Side-chain substitutions in a nanobody against a BRO family domain

The target is a bacterial BRO family N-terminal domain. Its site combines helices, strands and loops, with aromatic side chains lying among polar ones.

Target sequence: MAKKEVITYSQQTFENIKHTDENGTEFWYARELQKALEYTEYGKFLPVIKKAIEACRKTGFDEGNHFAHVSEMVNIGSGAERKMDSYKLSRYACYLIVMNGDPRKEVIALGQTYFAVKTRQNEI

Starting nanobody sequence: QLQLVESGGGLVQAGGSMRLSCAASGTIINYDVGWHRQAPGKQRELVAKIGIGSYFYDDSVKGRFTISRDNTKNTVYLQMNSLKVEDTAVYYCAAQEMFGFFFTYWGQGTQVTVSS

Folding the sequences together gives this model.
Amino acid sequence: MAKKEVITYSQQTFENIKHTDENGTEFWYARELQKALEYTEYGKFLPVIKKAIEACRKTGFDEGNHFAHVSEMVNIGSGAERKMDSYKLSRYACYLIVMNGDPRKEVIALGQTYFAVKTRQNEI
Amino acid sequence: QLQLVESGGGLVQAGGSMRLSCAASGTIINYDVGWHRQAPGKQRELVAKIGIGSYFYDDSVKGRFTISRDNTKNTVYLQMNSLKVEDTAVYYCAAQEMFGFFFTYWGQGTQVTVSS
Repeated sequence: MAKKEVITYSQQTFENIKHTDENGTEFWYARELQKALEYTEYGKFLPVIKKAIEACRKTGFDEGNHFAHVSEMVNIGSGAERKMDSYKLSRYACYLIVMNGDPRKEVIALGQTYFAVKTRQNEI
Repeated sequence: QLQLVESGGGLVQAGGSMRLSCAASGTIINYDVGWHRQAPGKQRELVAKIGIGSYFYDDSVKGRFTISRDNTKNTVYLQMNSLKVEDTAVYYCAAQEMFGFFFTYWGQGTQVTVSS
């Protein structure tokens, strides 16, 4: 019971921040994924992204095809927003990120389930 | 490094049919493969894409074009029916890593000209 409910909750969280472009390609914004993975500071999350980029390179994939540099509008307080560096992340990029995340965070394990399940289904 | 070679283009009368082929130098089972076209003075646009269990068609070609693939021949086809003058363009075959944002491998293009 608790395990199924936790998986459903995390699927709603990651699904709610999923975006789809005009060609049907799924992506996630790094700063939204940061919050879903309960990293309070982007500076703590960015090294995890960098490790995922390195993992992507070692498989021979083009990292730009999965980790695209973008700007996101970020709320800096008092209703003000500022453009800040970020990434658009493919489902595969998100999978590599959660595989390189802090294993003490329960949400990391939930993210592994969310991103990995779709990946295995597509490989069949 | 996957290489893609298009063939089958040429001149055709409006209302006619044509089939384009895209031969790959290796297995394409783990790629999404798409056909793009670029008319003179216009930006290149995705026309159709085939993945594992999924298809995409631009609204301008739905019901007229069919994308298919033969994994044993590492070949993707674009069957074009009811061709219109506005379908005139260079057609490019392209492949992208599954889940990827961009088509990484591109063919040289094949000209399709539809005359009225």

The nanobody meets this site mainly through its third complementarity-determining region, CDR3, with help from CDR2 and the framework. All structures and binding effects here come from computation, not measurement. Numbering runs sequentially along each chain rather than by an antibody scheme, and residues are the binder's unless assigned to the target. Each candidate is made from, and compared with, the working design, meaning the best so far.

1. Phe102 in CDR3 rests against target Gly64 and Asn65, and its backbone hydrogen-bonds to the latter. Is Phe102Asp an upgrade over the working design? Result: No, it is a predicted downgrade. No reliable pose emerges, but a short, charged side chain probably cannot replace the ring's broad contact.

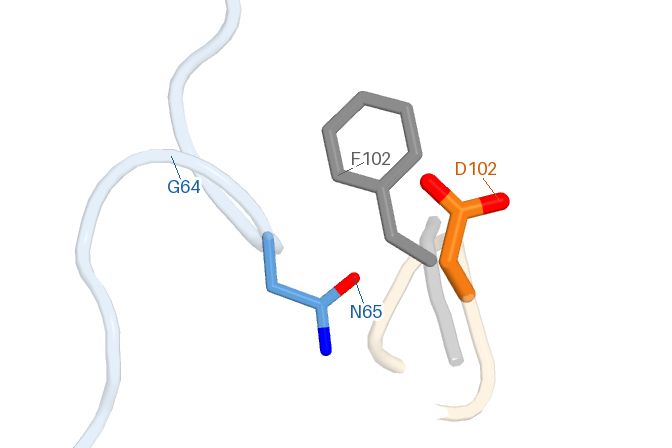
Phe102Asp beside target Gly64 and Asn65, with the old side chain gray, the new one orange and target residues blue. Throughout, dashed lines are the polar contacts of just the one model drawn; the text follows the consensus of the predictions, so the two can differ.

2. Phe102Met replaces the same ring with a flexible, nonpolar chain. How would we characterise the outcome? Result: Impaired binding is predicted. The pose is uncertain, though the two substitutions together suggest that this position needs a flat shape as well as hydrophobicity.

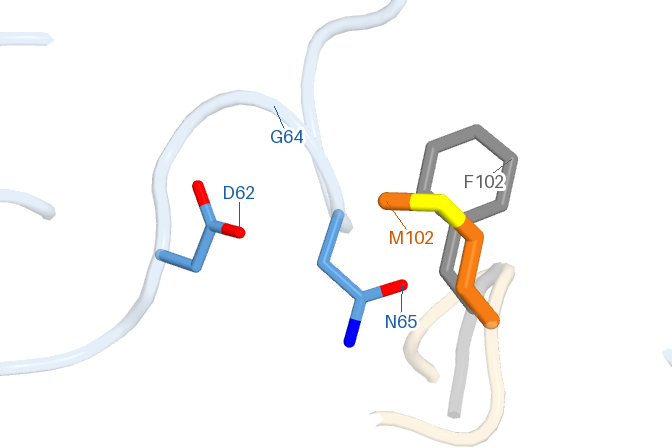
Phe102Met with target Asp62, Gly64 and Asn65.

3. Glu97 in CDR3 lies against target Phe61 and hydrogen-bonds to target His66 and the backbone of target Asp62. Would dropping Glu97Met mean missing a better binder? Result: No, predicted binding declines. Its contacts cannot be assigned, but methionine lacks the carboxylate that accepted both hydrogen bonds, a likely cost.

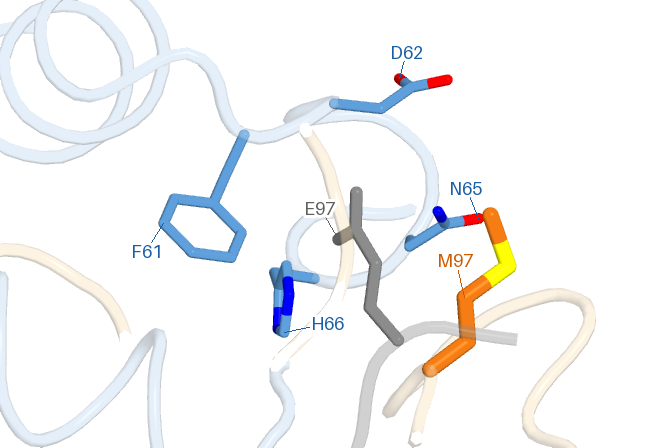
Glu97Met with target Phe61, Asp62, Asn65 and His66.

4. Phe56 in CDR2 touches target Asn23, in a loop. Should Phe56Leu bind worse than the working design? Result: Yes, it is expected to bind worse. The model settles on no clear pose; perhaps branched leucine covers this loop less well than a flat ring.

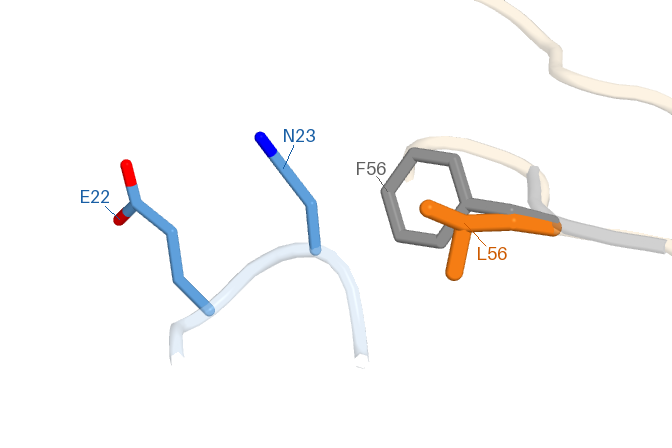
Phe56Leu laid onto the earlier design's pose, near target Glu22 and Asn23.

5. Phe101 in CDR3 nestles among target Thr25, Phe27, Asn65, His66, Ala68, Lys88, Leu89 and Ser90, with its backbone hydrogen-bonded to that asparagine. Is Phe101Val an upgrade? Result: No, it is a computed downgrade. Its placement is unresolved, but valine is probably too short to fill this pocket.

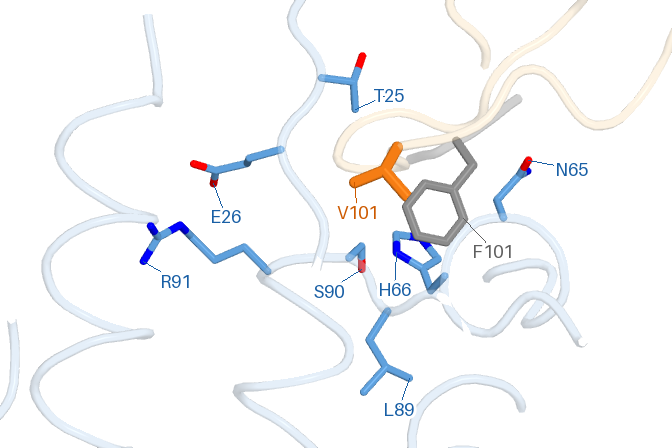
Phe101Val with target residues including Thr25, Asn65, His66 and Leu89.

6. Glu97Leu/Gly100Ala changes both the hydrogen-bonding glutamate and a CDR3 glycine that grazes target Thr25, Asn65 and His66. What is the binding outcome? Result: Modelled binding is impaired, with no dependable pose. Leucine cannot make glutamate's side-chain hydrogen bonds and alanine restricts the backbone, so either could contribute.

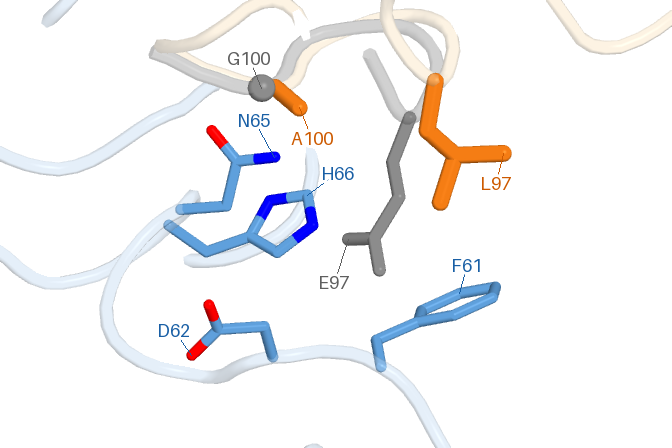
Glu97Leu/Gly100Ala with target Phe61, Asp62, Asn65 and His66.

7. Glu97Phe/Gly100His puts rings at the same two positions, both near target His66. Would we miss a better binder by leaving it out? Result: No, binding is predicted to decline. The docking is uncertain. Lost hydrogen bonds and crowding are both plausible, and the pair does not separate them.

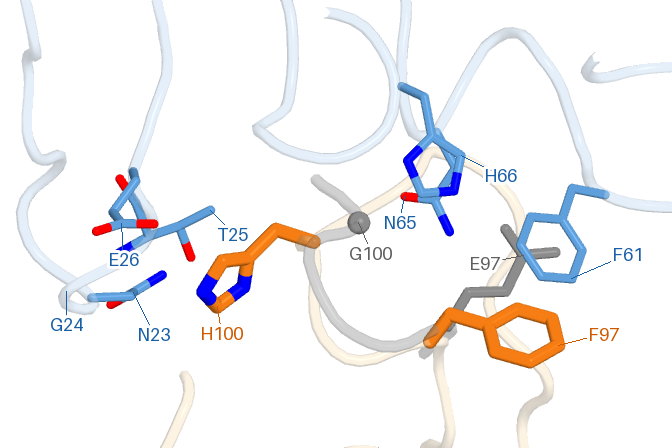
Glu97Phe/Gly100His laid onto the earlier design's pose, near target Thr25, Phe61, Asn65 and His66.

8. Phe101Arg exchanges the ring lodged by target Phe27 and Leu89 for a long, positive side chain. Should this candidate bind worse? Result: Yes, it is computed to be worse than the working design. No trustworthy pose is available, but burying a charge near target Lys88 would probably be costly.

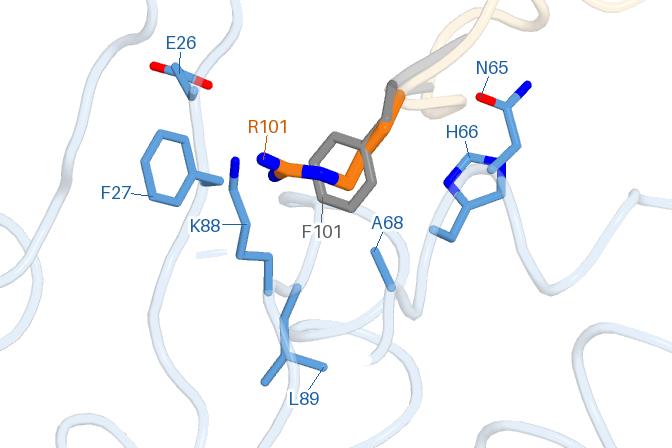
Phe101Arg laid onto the earlier design's pose, among target Phe27, His66, Ala68, Lys88 and Leu89.

9. Phe101Gln offers that same pocket a neutral amide in place of the ring. Is this an upgrade? Result: No, it is a predicted downgrade, and its contacts are uncertain. With small, charged and polar replacements all falling short, the pocket appears to prefer a large hydrophobic group.

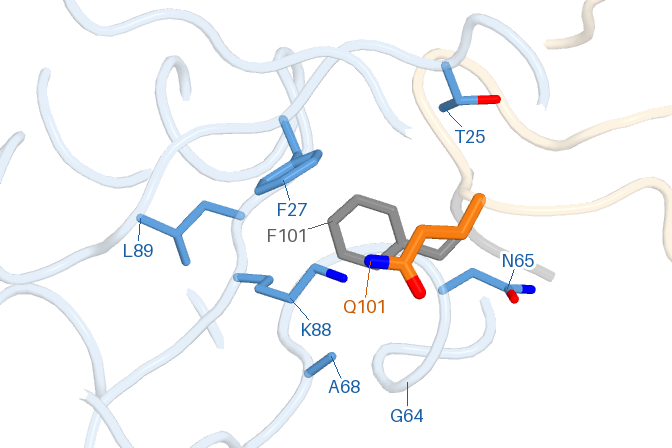
Phe101Gln with target residues including Thr25, Phe27, Asn65 and Leu89.

10. Gly53 in CDR2 has no consistent target contact, while Phe99 in CDR3 leans on target Arg91, Thr119 and Asn122. How would we characterise Gly53Asp/Phe99Tyr? Result: Predicted binding improves, and both substitutions enter the working design. Asp53 brushes target Lys118, and Tyr99 lies against target Arg91, Tyr92 and Val117. Glu97 also gains contact with target Asp62, and Met98 with target Tyr92. Charge attraction or a reseated ring could explain the gain, but neither substitution can be credited alone.

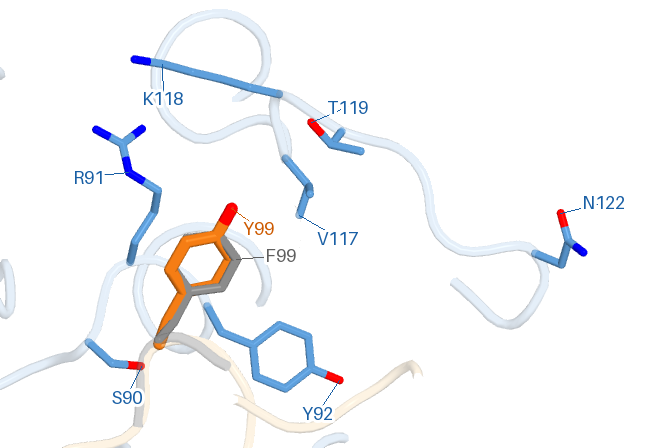
Phe99Tyr with target residues including Arg91, Tyr92, Val117, Thr119 and Asn122.

11. Tyr55 in CDR2 makes no lasting contact with the target. Would dropping Tyr55Thr mean missing a better binder? Result: Yes, keep it; it is predicted to bind better and becomes the working design. Thr55 has no regular target partner either, so the contacts do not explain the gain.

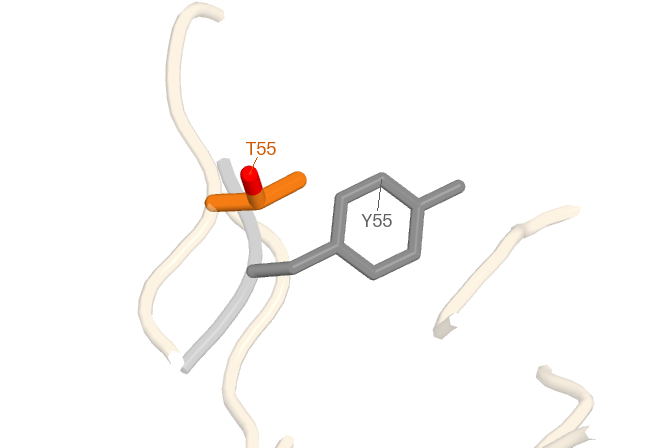
Tyr55Thr, with no target residue close enough to draw.

12. Gly100 still only skims target Thr25, Asn65 and His66. Should Gly100Pro bind worse than the working design? Result: Yes, far worse by prediction, and without a credible pose. Proline restricts the backbone and removes its amide hydrogen, which may distort the loop carrying Phe101.

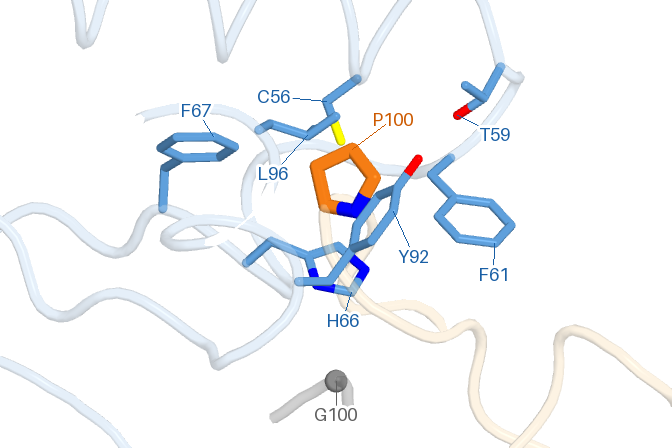
Gly100Pro laid onto the earlier design's pose, with target residues including Phe61, His66, Phe67 and Tyr92.

13. Gly100Asn adds a polar side chain at that same glancing contact. Is it an upgrade? Result: No, it is a large predicted downgrade. The pose is unresolved. Asparagine tolerates some backbone shapes typical of glycine, so lack of room may be part of the problem.

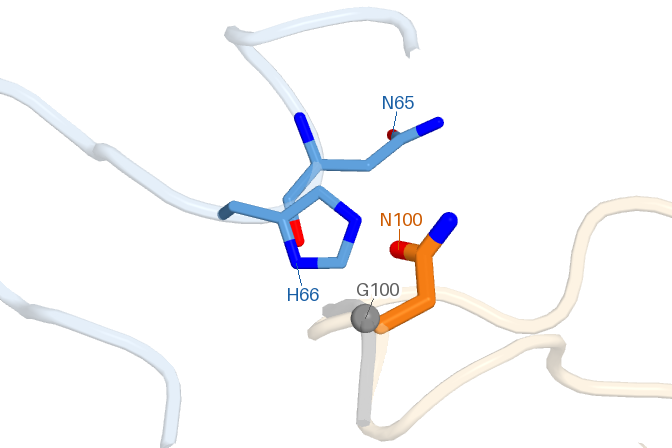
Gly100Asn beside target Asn65 and His66.

14. Gly100Ala, now on its own, adds just a methyl group near target Asn65 and His66. What happens to binding? Result: It is impaired in the model. Ala100 presses against target Asn65, but Phe56 loses the contact it has with target Gly24 in the working design. Even a methyl may shift how the nanobody sits.

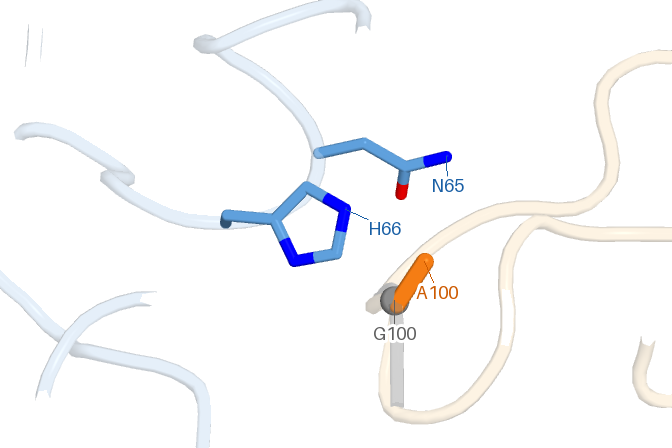
Gly100Ala beside target Asn65 and His66.

15. Phe56 currently covers target Asn23 and Gly24. If we set Phe56Ser aside, do we miss a better binder? Result: No, predicted binding declines sharply. Ser56 keeps no stable target contact. Leu46 also parts from target Asn23, Met98 from target Phe61, and Lys49 loses its hydrogen bond to target Thr25. The ring seems to brace the wider interface.

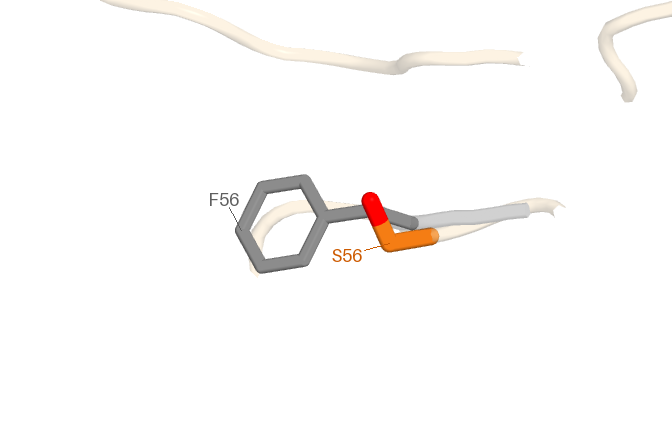
Phe56Ser, with the old binder laid onto the new pose and no target residue near enough to draw.

16. Asn30 in CDR1 lightly touches target Phe61 and Thr119, while Tyr99 rests on target Arg91, Tyr92 and Val117. Should Asn30Met/Tyr99Leu bind worse? Result: Yes, it is expected to bind far worse, and its placement is uncertain. Losing the aromatic surface may matter, but that effect cannot be separated from Asn30Met.

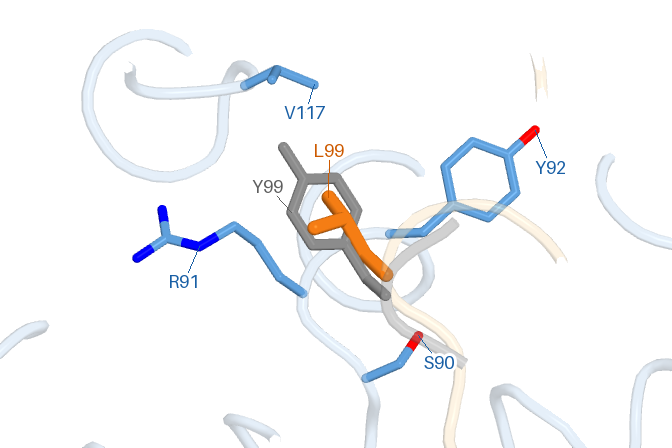
Tyr99Leu with target Ser90, Arg91, Tyr92 and Val117.

17. Phe56Glu replaces the ring over target Asn23 and Gly24 with an acidic chain. Is it an upgrade? Result: No, it is a steep computed downgrade. Glu56 finds no steady partner, and the Leu46, Lys49 and Met98 contacts lost with serine disappear again, although Asn30 now sits against target Phe61. The shared losses point to the missing ring more than the added charge.

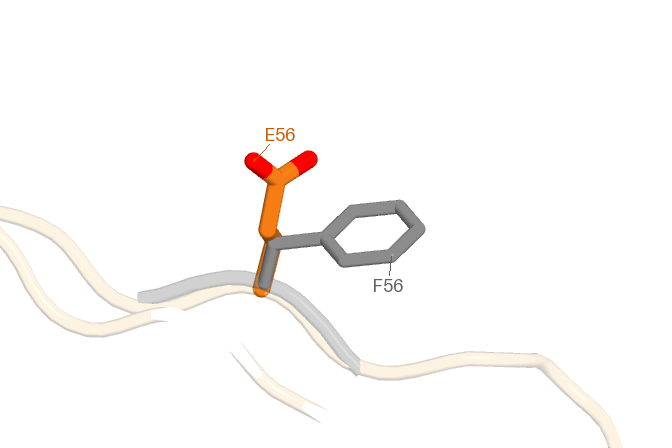
Phe56Glu, with the old binder laid onto the new pose and no target residue within drawing range.

18. Gln96 in CDR3 has no persistent target contact. How would we characterise the outcome of Gln96Ser? Result: Improved binding is predicted, and the substitution joins the working design. Ser96 hydrogen-bonds to target Asn65, which the backbones of Phe101 and Phe102 already engage. The shorter side chain probably places its polar group at a more suitable distance.

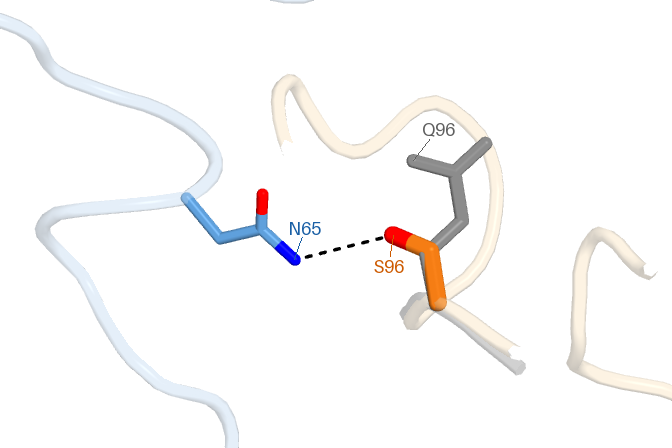
Gln96Ser beside target Asn65.

19. Gly100Thr introduces a branched side chain where glycine just reaches target Thr25, Asn65 and His66. Would dropping it cost us a better binder? Result: No, predicted binding falls greatly. There is no reliable pose to inspect, but crowding or backbone strain would fit all the replacements tried here.

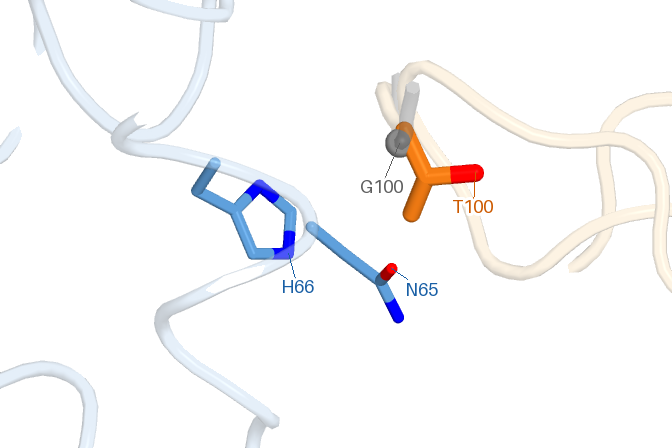
Gly100Thr beside target Asn65 and His66.

The best design overall is candidate 18, which carries Gly53Asp/Tyr55Thr/Gln96Ser/Phe99Tyr. It is predicted to bind far better than the start, and its interface is modelled with confidence.

Final nanobody sequence: QLQLVESGGGLVQAGGSMRLSCAASGTIINYDVGWHRQAPGKQRELVAKIGIDSTFYDDSVKGRFTISRDNTKNTVYLQMNSLKVEDTAVYYCAASEMYGFFFTYWGQGTQVTVSS

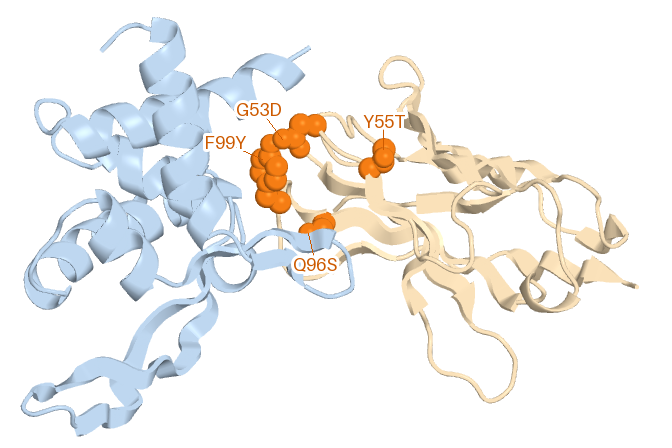
The whole final complex, with the target pale blue, the binder pale orange and side chains that differ from the start shown as orange spheres.

What, then, does this target want from a binder? The predictions favor a CDR3 that combines aromatic packing with well-placed hydrogen bonds. Phe101 fills the pocket beside target Phe27 and Leu89, and Phe102 covers target Gly64 and Asn65. A small hydroxyl side chain at position 96 bonds to target Asn65, while Glu97 bonds to target His66 and the backbone of target Asp62. Met98 and Tyr99 extend the packing across target Phe61, Arg91 and Tyr92.

In CDR2, the predictions favor phenylalanine at position 56, against target Glu22, Asn23 and Gly24. They also prefer threonine to tyrosine at 55, for no evident contact reason. Asp53, which finishes against target Lys118, is supported only as a pair with Tyr99.

The substitutions to avoid, on these predictions, are those that remove the ring at 56, 101 or 102, make position 97 hydrophobic, or give Gly100 a side chain. That glycine hardly meets the target, yet every replacement tried lowers predicted binding, so a light contact does not mean a position is free to change.